# Side-chain swaps in a nanobody against GrdX

The starting design is a 125-residue nanobody (VHH) whose CDR loops sit along a helix of the GrdX protein from Bacillota.

Starting design: QLQLQESGPGLVKPSETLSLTCTVSGGSITEDVQLWGWIRQPPGKGLEWIGHITFRRRTRYNPSLENRVTISVDTSKNQFSLKLSSVTAADTAVYYCARGLIFFGGGILVAVGYRGQGTLVTVSS

Target: MKNILITNNKYVYEKYKDEFEIVYDEKFTYLDVLEYVRNKVHNGHELLTHPLSGSVKPNETPIKSVIISEKKEVLDFNSLKIIEDSISTFKKFRTIKPTPDWPESILDDFMVIDLSLIQNAIDRII

In silico complex, binder last:
């Protein structure tokens, strides 16, 4: 059974589409990805990666990837706390400064970095 | 294991070109989907992003330096390099090569992982 990867990043989709159940939409915002993940956690899926990166502020990048468990079980309170705190933190940063309307070349850089971050997370947990 | 090693002259005369090379082992500049870049730290100051080159050879430079900077790749040696022209004493700094450097609009620098040990370059007559 394949774990679920939710992403708006084409490089993550292309790299991992054969290893994960992919939920990919390039039109998802960062918040869309987090809210999709929150809905899955409420339905019994467990977070396998952290929804926020310590390396990139959530209001600076529009690009996000998250991995959750394939298995649905009883509500995992730790996953719920993490995703709700992550959404709250994202909204606080967005209130301070909205995500800039980046040119395509900078968006490409963010997609490359997001791939690097999710690769490191995959290597550590899977 | 990924390793990055800077090499080049430690002393450069004013108005000349600073030239550094980064040798990459344990990774591939052209095959890995990555950013390869240069940062520097002037004495007593914070880190400054200089620029990066992607696996597809697209470059992006710090706007304050872009008229003087060239970053390039030698694929046969798995190396990337920095040339900074018309240097002055203000360009004296510890220079680092790195993987995963990020420049955000507004001058924000985020380092995502691996960098070399750094090499001091002094601009002096």
């Amino acid at each position: 059974m394949k774990n679920i990867l939710i992403t708006n990043n084409k490089y993550v989709y292309e790299k991992y589409k054969d290893e994960f159940e992919i939920v990919y939409d390039e039109k998802f915002t960062y918040l869309d990805v987090l809210e999709y993940v929150r809905n899955k956690v409420h339905n019994g899926h467990e977070l396998l990666t952290h929804p926020l990166s310590g390396s990139v502020k959530p209001n600076e990048t529009p690009i996000k990837s998250v991995i959750i468990s394939e298995k649905k079980e009883v509500l995992d309170f730790n996953s719920l706390k993490i995703i709700e705190d992550s959404i709250s933190t994202f909204k606080k940063f967005r209130t301070i400064k909205p995500t800039p309307d980046w040119p395509e070349s900078i968006l490409d850089d963010f997609m490359v970095i997001d791939l690097s971050l999710i690769q490191n997370a995959i290597d550590r947990i899977i | 294991q990924l390793q990055l090693q800077e090499s080049g002259p430690g002393l450069v005369k004013p108005s000349e070109t600073l030239s550094l090379t980064c040798t990459v082992s344990g990774g591939s500049i052209t095959e890995d989907v990555q950013l390869w870049g240069w940062i520097r730290q002037p004495p007593g100051k914070g880190l400054e992003w200089i620029g990066h080159i992607t696996f597809r050879r697209r470059t992006r430079y710090n706007p304050s330096l872009e008229n003087r900077v060239t970053i390039s790749v030698d694929t046969s040696k798995n190396q990337f390099s920095l040339k900074l022209s018309s240097v002055t004493a203000a360009d004296t700094a510890v220079y680092y090569c790195a993987r995963g450097l990020i420049f955000f609009g507004g001058g924000i620098l985020v380092a995502v992982g691996y960098r070399g040990q750094g090499t001091l370059v002094t601009v002096s007559s």

Every structure and binding outcome here comes from computation rather than experiment. Numbering is sequential along each chain, with no antibody scheme.

In CDR1, binder V33 and L35 cover a hydrophobic patch of target V112, I113 and L115, and binder Q34 hydrogen-bonds to target S116. CDR2 meets an acidic patch: binder H52 hydrogen-bonds to target D109, R60 forms a salt bridge with it, and R58 pairs with both target D108 and D109. From CDR3, binder I102 and F104 rest on target I113 and F110, respectively. All swaps are in the binder.

## Step 1: D32->V

The D32->V variant is predicted to show weaker binding than the starting design. D32, in CDR1, has no stable target contact, and the variant cannot be placed reliably, so the contacts leave the loss unexplained.

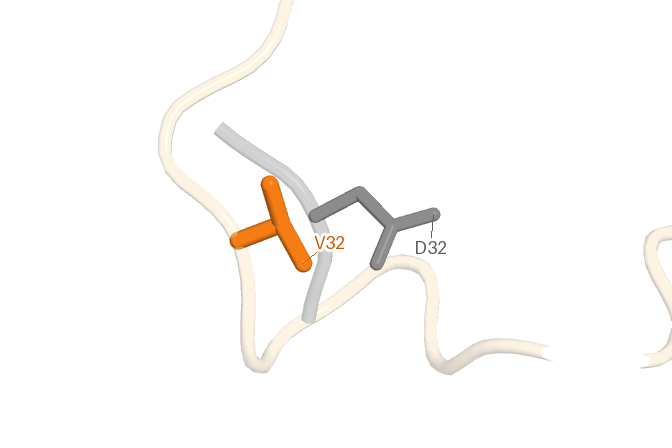
D32->V, with the old side chain gray and the new one orange; target residues, blue in close-ups, are too distant to appear here. The close-ups each come from a single predicted structure, whose polar contacts are dashed; some don't hold up in repeat predictions, and the text doesn't count them.

## Step 2: G100->H and I102->L

With G100->H and I102->L, predicted recognition of the target is poorer than in the starting design. Both CDR3 residues originally face target I113, G100 grazing it and I102 resting against it. The variant has no dependable pose. Histidine may crowd this spot, or leucine's different branching may spoil the fit.

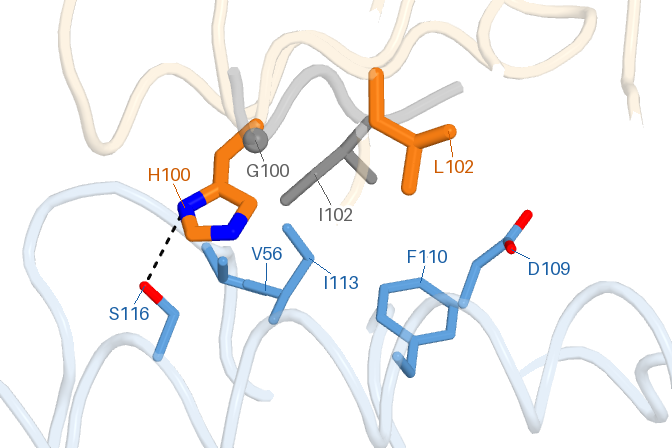
G100->H and I102->L near target D109, F110 and I113.

## Step 3: R60->Y

Once R60->Y is introduced, the modelled interaction weakens relative to the start. Besides its salt bridge to target D109, R60 in CDR2 hydrogen-bonds to target S105 and leans on I106. No clear binding mode emerges with tyrosine, which probably cannot replace a positive charge beside a carboxylate.

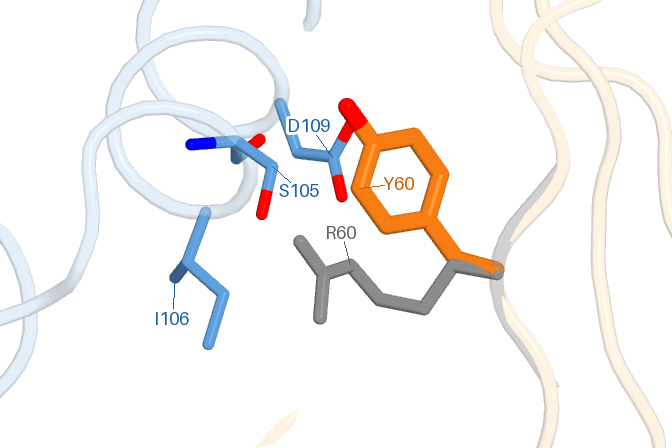
R60->Y laid onto the earlier design's pose, with target S105, I106 and D109.

## Step 4: V33->Y and R60->I

The variant with V33->Y and R60->I loses predicted affinity against the start. V33 normally sits on target V112 and L115, where a tyrosine may be too large, and isoleucine cannot keep R60's salt bridge to target D109. The variant's placement is uncertain, and either swap could be responsible.

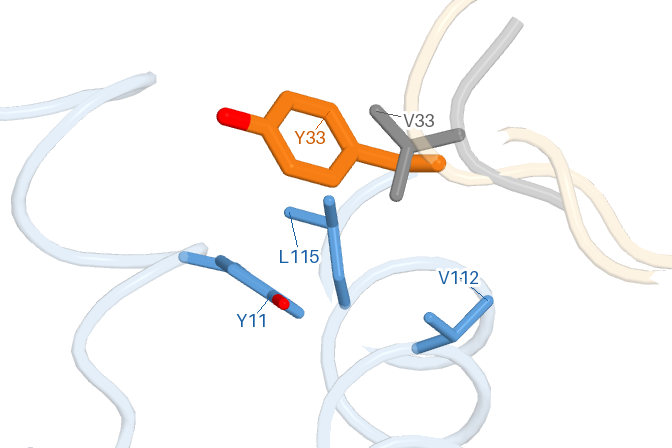
V33->Y with target Y11, V112 and L115.

## Step 5: G100->V and G105->M

My prediction is that G100->V with G105->M weakens binding relative to the start. In CDR3, G100 only brushes target I113, and G105 has no lasting contact. Replacing glycines adds bulk and restricts the backbone, which might reshape the loop, though no trustworthy pose shows this.

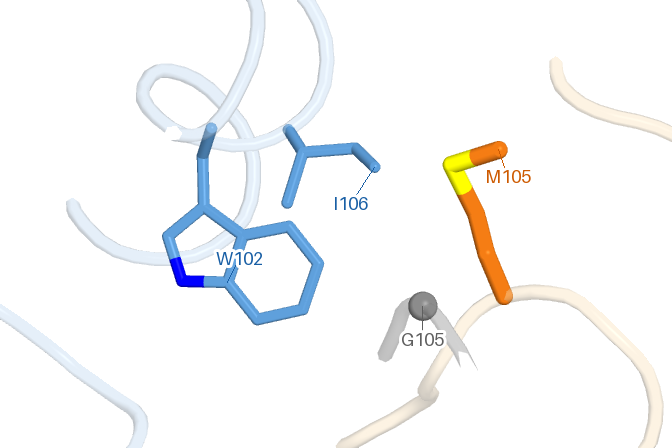
G105->M with target W102 and I106.

## Step 6: T54->K and V112->M

The variant with T54->K and V112->M is modelled as a poorer binder than the start. Binder T54 (CDR2) lightly touches target D109, as binder V112 (CDR3) does target S55. Lysine might seem suited to the acidic patch, but either longer side chain could lack room. Their new contacts are unresolved.

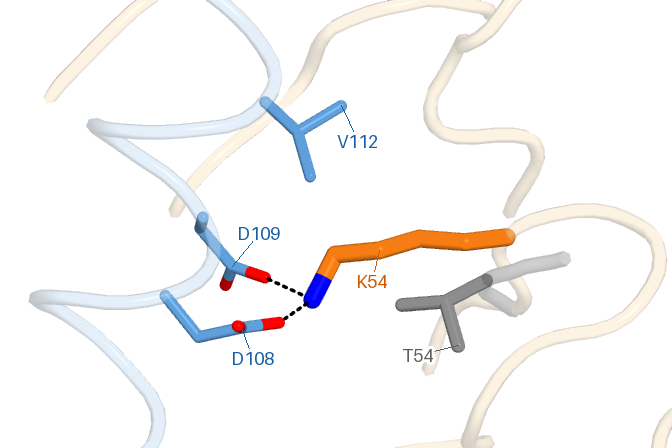
T54->K with target D108, D109 and V112.

## Step 7: L35->F and F55->L

The variant with L35->F and F55->L is expected to show weaker binding than the start, which remains the best design so far. L35 nestles among target D109, V112 and I113, while F55 in CDR2 skims target Y11 and V112. No reliable pose results. A rigid ring may overfill the leucine's site, although the smaller residue at 55 could also matter.

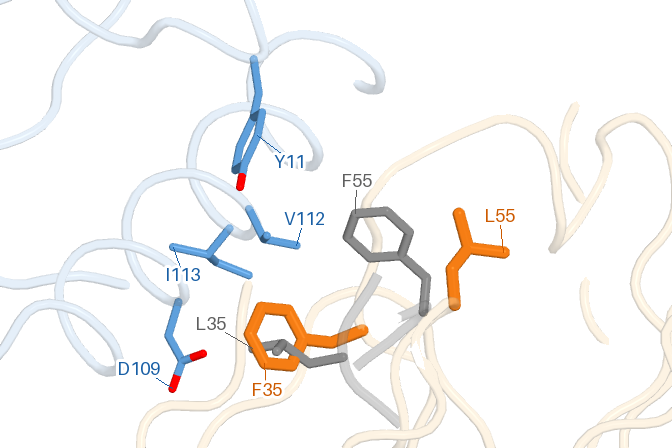
L35->F and F55->L with target Y11, D109, V112 and I113.

## Step 8: R56->S

In the R56->S variant, predicted recognition improves over the start. R56 in CDR2 only grazes target Y11, and serine makes no persistent contact, but the pose shifts. Binder V33 gains packing and a backbone hydrogen bond with target S116, while binder R58 leaves target S105 and lies against D108. Removing a long, charged side chain plausibly lets the binder settle better along the helix. R56->S is carried forward.

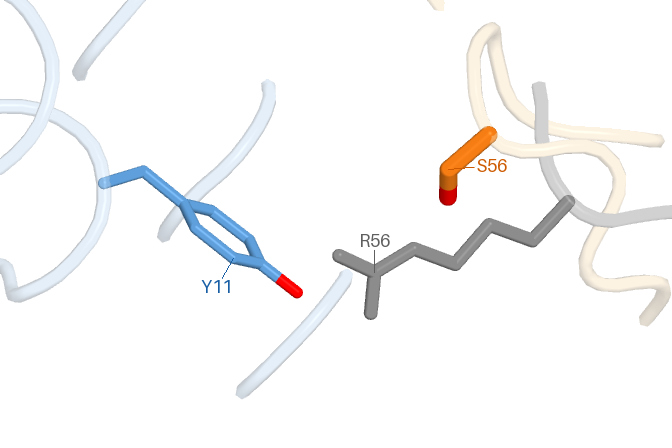
R56->S with target Y11.

## Step 9: L35->Y and G100->A

Once L35->Y and G100->A are introduced, the computed interaction becomes far weaker than in the best design so far. L35 lies on target V112 and I113, and G100 also borders that isoleucine. The variant finds no convincing pose. Both swaps add volume near the same spot, and tyrosine brings a hydroxyl to a hydrophobic surface, so either may disrupt packing.

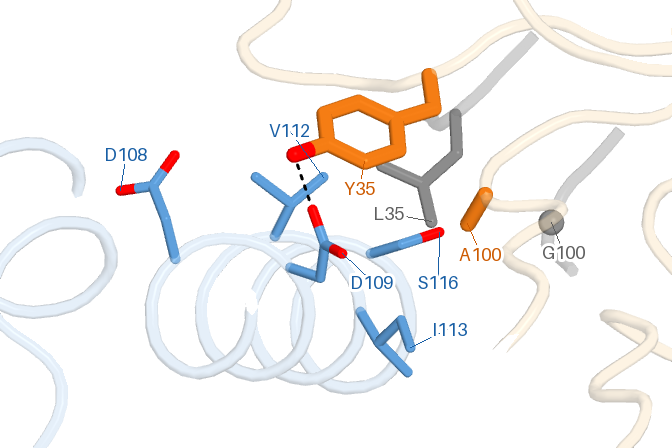
L35->Y and G100->A near target D109, V112 and I113.

## Step 10: G100->V

The G100->V variant loses much of the predicted affinity of the best design so far. Glycine's marginal contact with target I113 gives way to an undefined pose. With the swap now isolated, the likely reading is that position 100 needs glycine's small size or backbone freedom, however little it touches.

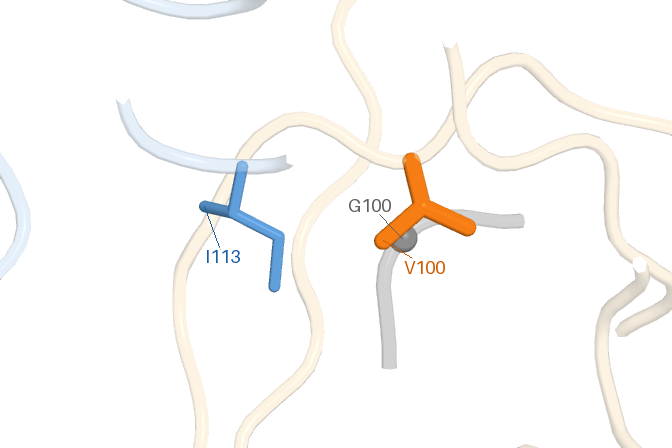
G100->V with target I113.

## Step 11: T54->R

I expect T54->R to weaken binding greatly compared with the best design so far. Threonine sits at the edge of target D109, and the arginine variant cannot be positioned with confidence. Together with step 6, this suggests that a long cation does not fit here, despite the nearby negative charge.

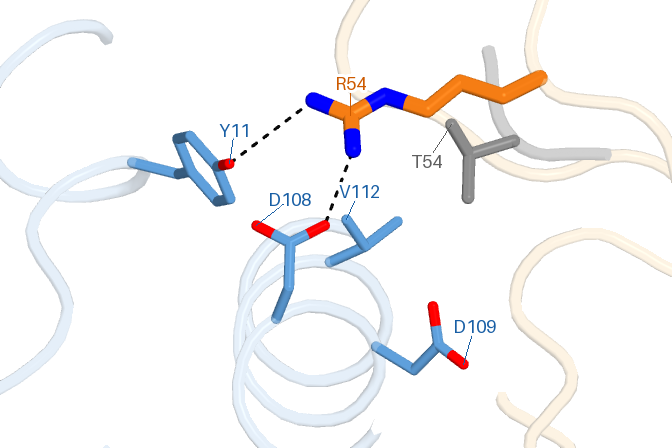
T54->R with target Y11, D108, D109 and V112.

## Step 12: L35->V

Variant L35->V is modelled as a severely compromised binder next to the best design so far. Valine is still hydrophobic, but it is shorter and may not reach target V112 and I113 as leucine does; its own contacts are uncertain. Since variants with aromatic residues here also fare worse, leucine's shape appears to matter.

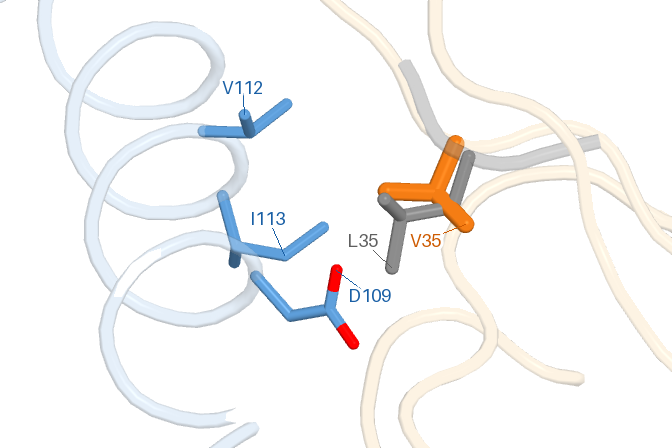
L35->V with target D109, V112 and I113.

## Step 13: R58->Y

The R58->Y variant is predicted to show far weaker binding than the best design so far. R58 lies along target D108 and forms salt bridges with it and D109. The variant lacks a credible pose, perhaps because a stiff, bulky ring fits poorly against these carboxylates where a flexible polar chain can adapt.

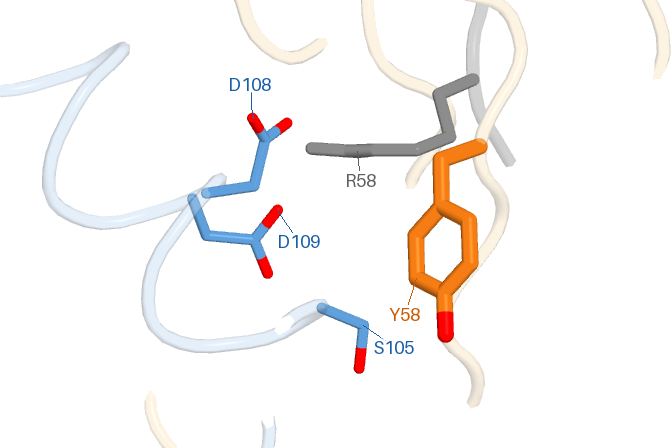
R58->Y with target S105, D108 and D109.

## Step 14: L109->M and A111->N

With L109->M and A111->N, predicted recognition is poorer than in the best design so far. In CDR3, L109 rests on target W102 and F110, and A111 brushes target S55; neither replacement holds a contact. Binder F104 picks up target E60 and F110, while binder I102 loses target D109. The gains apparently do not offset the lost packing, though the two swaps cannot be separated.

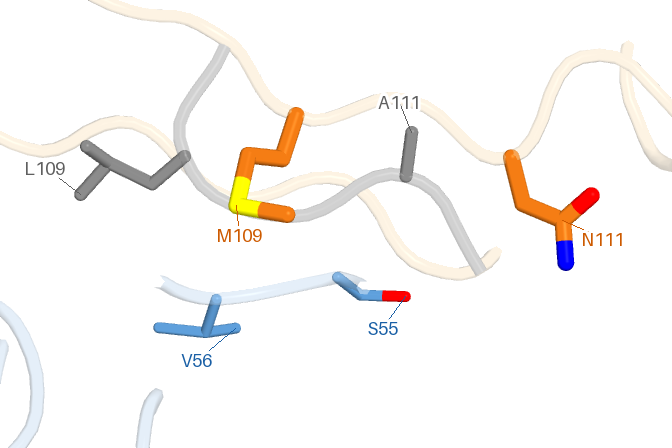
L109->M and A111->N with target S55 and V56, the old binder laid onto the new pose.

## Step 15: V33->A and R58->Q

The variant with V33->A and R58->Q roughly keeps the predicted affinity of the best design so far. A33 gives up target V112, retains L115 and S116, and adds a backbone hydrogen bond to Q119. Q58 loses the salt bridges and only skims target Y11 and D108. Binder F55 and F104 gain packing on target L115 and P103, respectively. Gains may balance losses, so the charge at 58 seems dispensable in this pairing. Neither swap is kept.

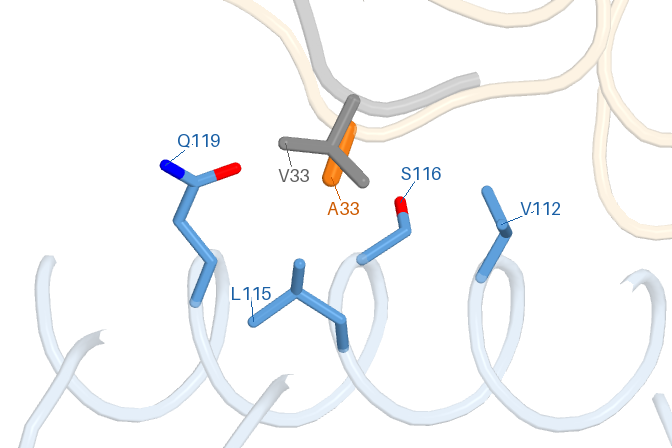
V33->A with target V112, L115, S116 and Q119.

## Step 16: D32->V and Q34->G

My prediction is that D32->V with Q34->G strengthens binding over the best design so far. The new CDR1 residues touch little: V32 grazes target Q119, and G34 trades glutamine's hydrogen bond to target S116 for light contact with V112 and S116. However, binder E31 and V33 gain backbone hydrogen bonds to target Q119. V33 also exchanges packing on target V112 for Q119, and binder L109 leaves target W102 and F110.

Glycine may let the loop's backbone approach the helix. D32->V alone fares worse in step 1, but on a different background, and Q34->G is not tested alone, so the credit belongs to the pair. Both are carried forward.

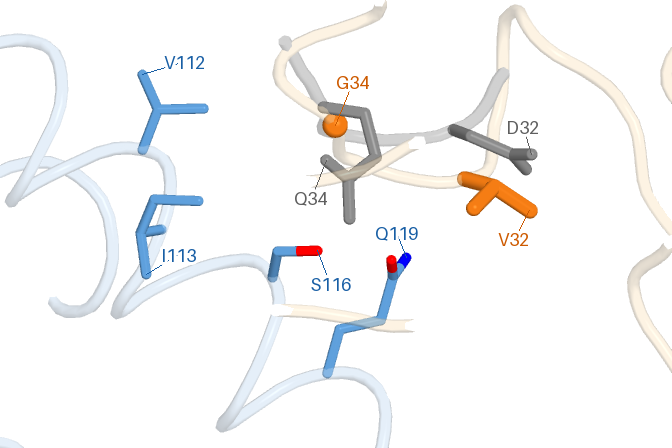
D32->V and Q34->G with target V112, I113, S116 and Q119.

## Step 17: H52->N

Once H52->N is introduced, the modelled interaction weakens relative to the best design so far. Histidine hydrogen-bonds to target D109, whereas the shorter asparagine hardly reaches it. Binder V33 also loses its backbone bond to target S116, and binder L35 and F104 lose target V112 and E60, respectively. New CDR3 packing on target W102, P103 and F110 seems not to compensate, suggesting that H52 helps hold the wider interface in register. Histidine stays.

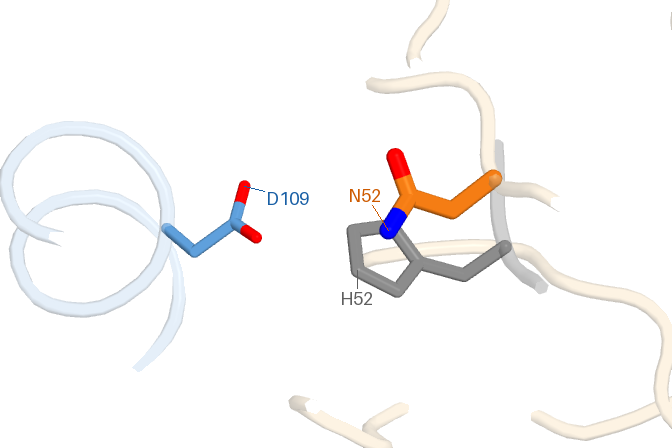
H52->N with target D109.

## Step 18: F104->W

Variant F104->W is predicted to bind about as well as the best design so far. In CDR3, phenylalanine contacts target E60, W102, I106 and F110. Tryptophan keeps W102 and I106 but exchanges the others for P103, and binder A111 loses its backbone hydrogen bond to target S55. The site seems to accept either ring without rewarding extra size, and the swap is not kept.

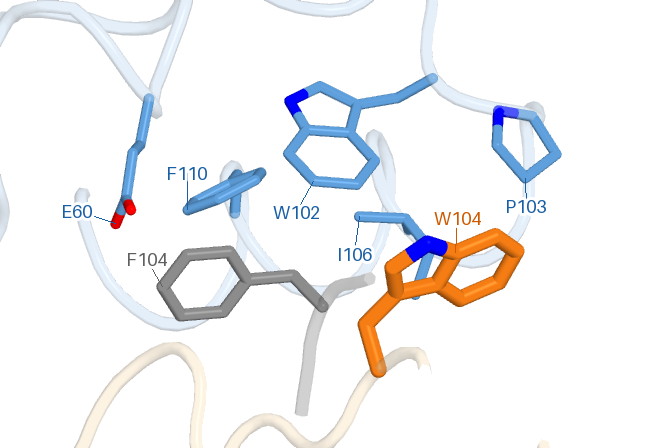
F104->W with target E60, W102, P103, I106 and F110.

## The final design and what GrdX wants

The best design overall carries R56->S, D32->V and Q34->G. It is predicted to bind far better than the start, with moderate confidence in its modelled interface.

Final design: QLQLQESGPGLVKPSETLSLTCTVSGGSITEVVGLWGWIRQPPGKGLEWIGHITFSRRTRYNPSLENRVTISVDTSKNQFSLKLSSVTAADTAVYYCARGLIFFGGGILVAVGYRGQGTLVTVSS

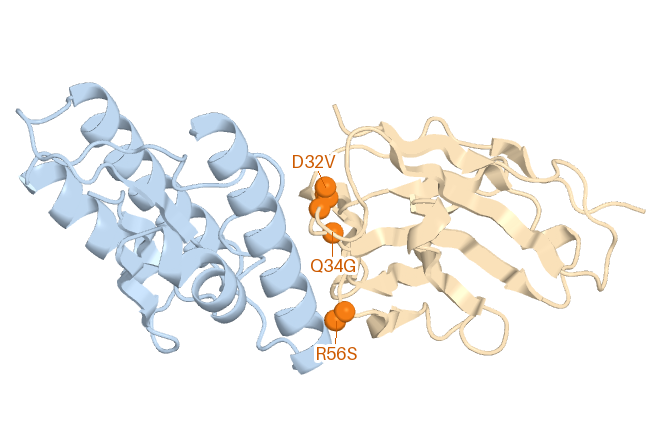
The final complex, with the target pale blue, the binder pale orange and the side chains that differ from the start as orange spheres.

The predictions favor a binder that matches the changing chemistry along the target helix. At the acidic end, target D109 takes a hydrogen bond from binder H52 and a salt bridge from R60. In the middle, target V112 and I113 call for well-fitted hydrophobic residues, supplied by binder L35, F55, I102 and V112. An aromatic ring at binder 104 covers target W102 and I106, while binder L109 and A111 meet the target loop around S55.

At the polar end, target S116 and Q119 engage the CDR1 backbone at E31 and V33, favored when V32 and G34 come together. Binder R99 adds hydrogen bonds to target S116 and N120.

The predictions also favor serine over arginine at binder 56, and keeping glycine at 100. They argue against resizing L35, shortening H52, placing a long cation at 54, or putting tyrosine at 58 or 60.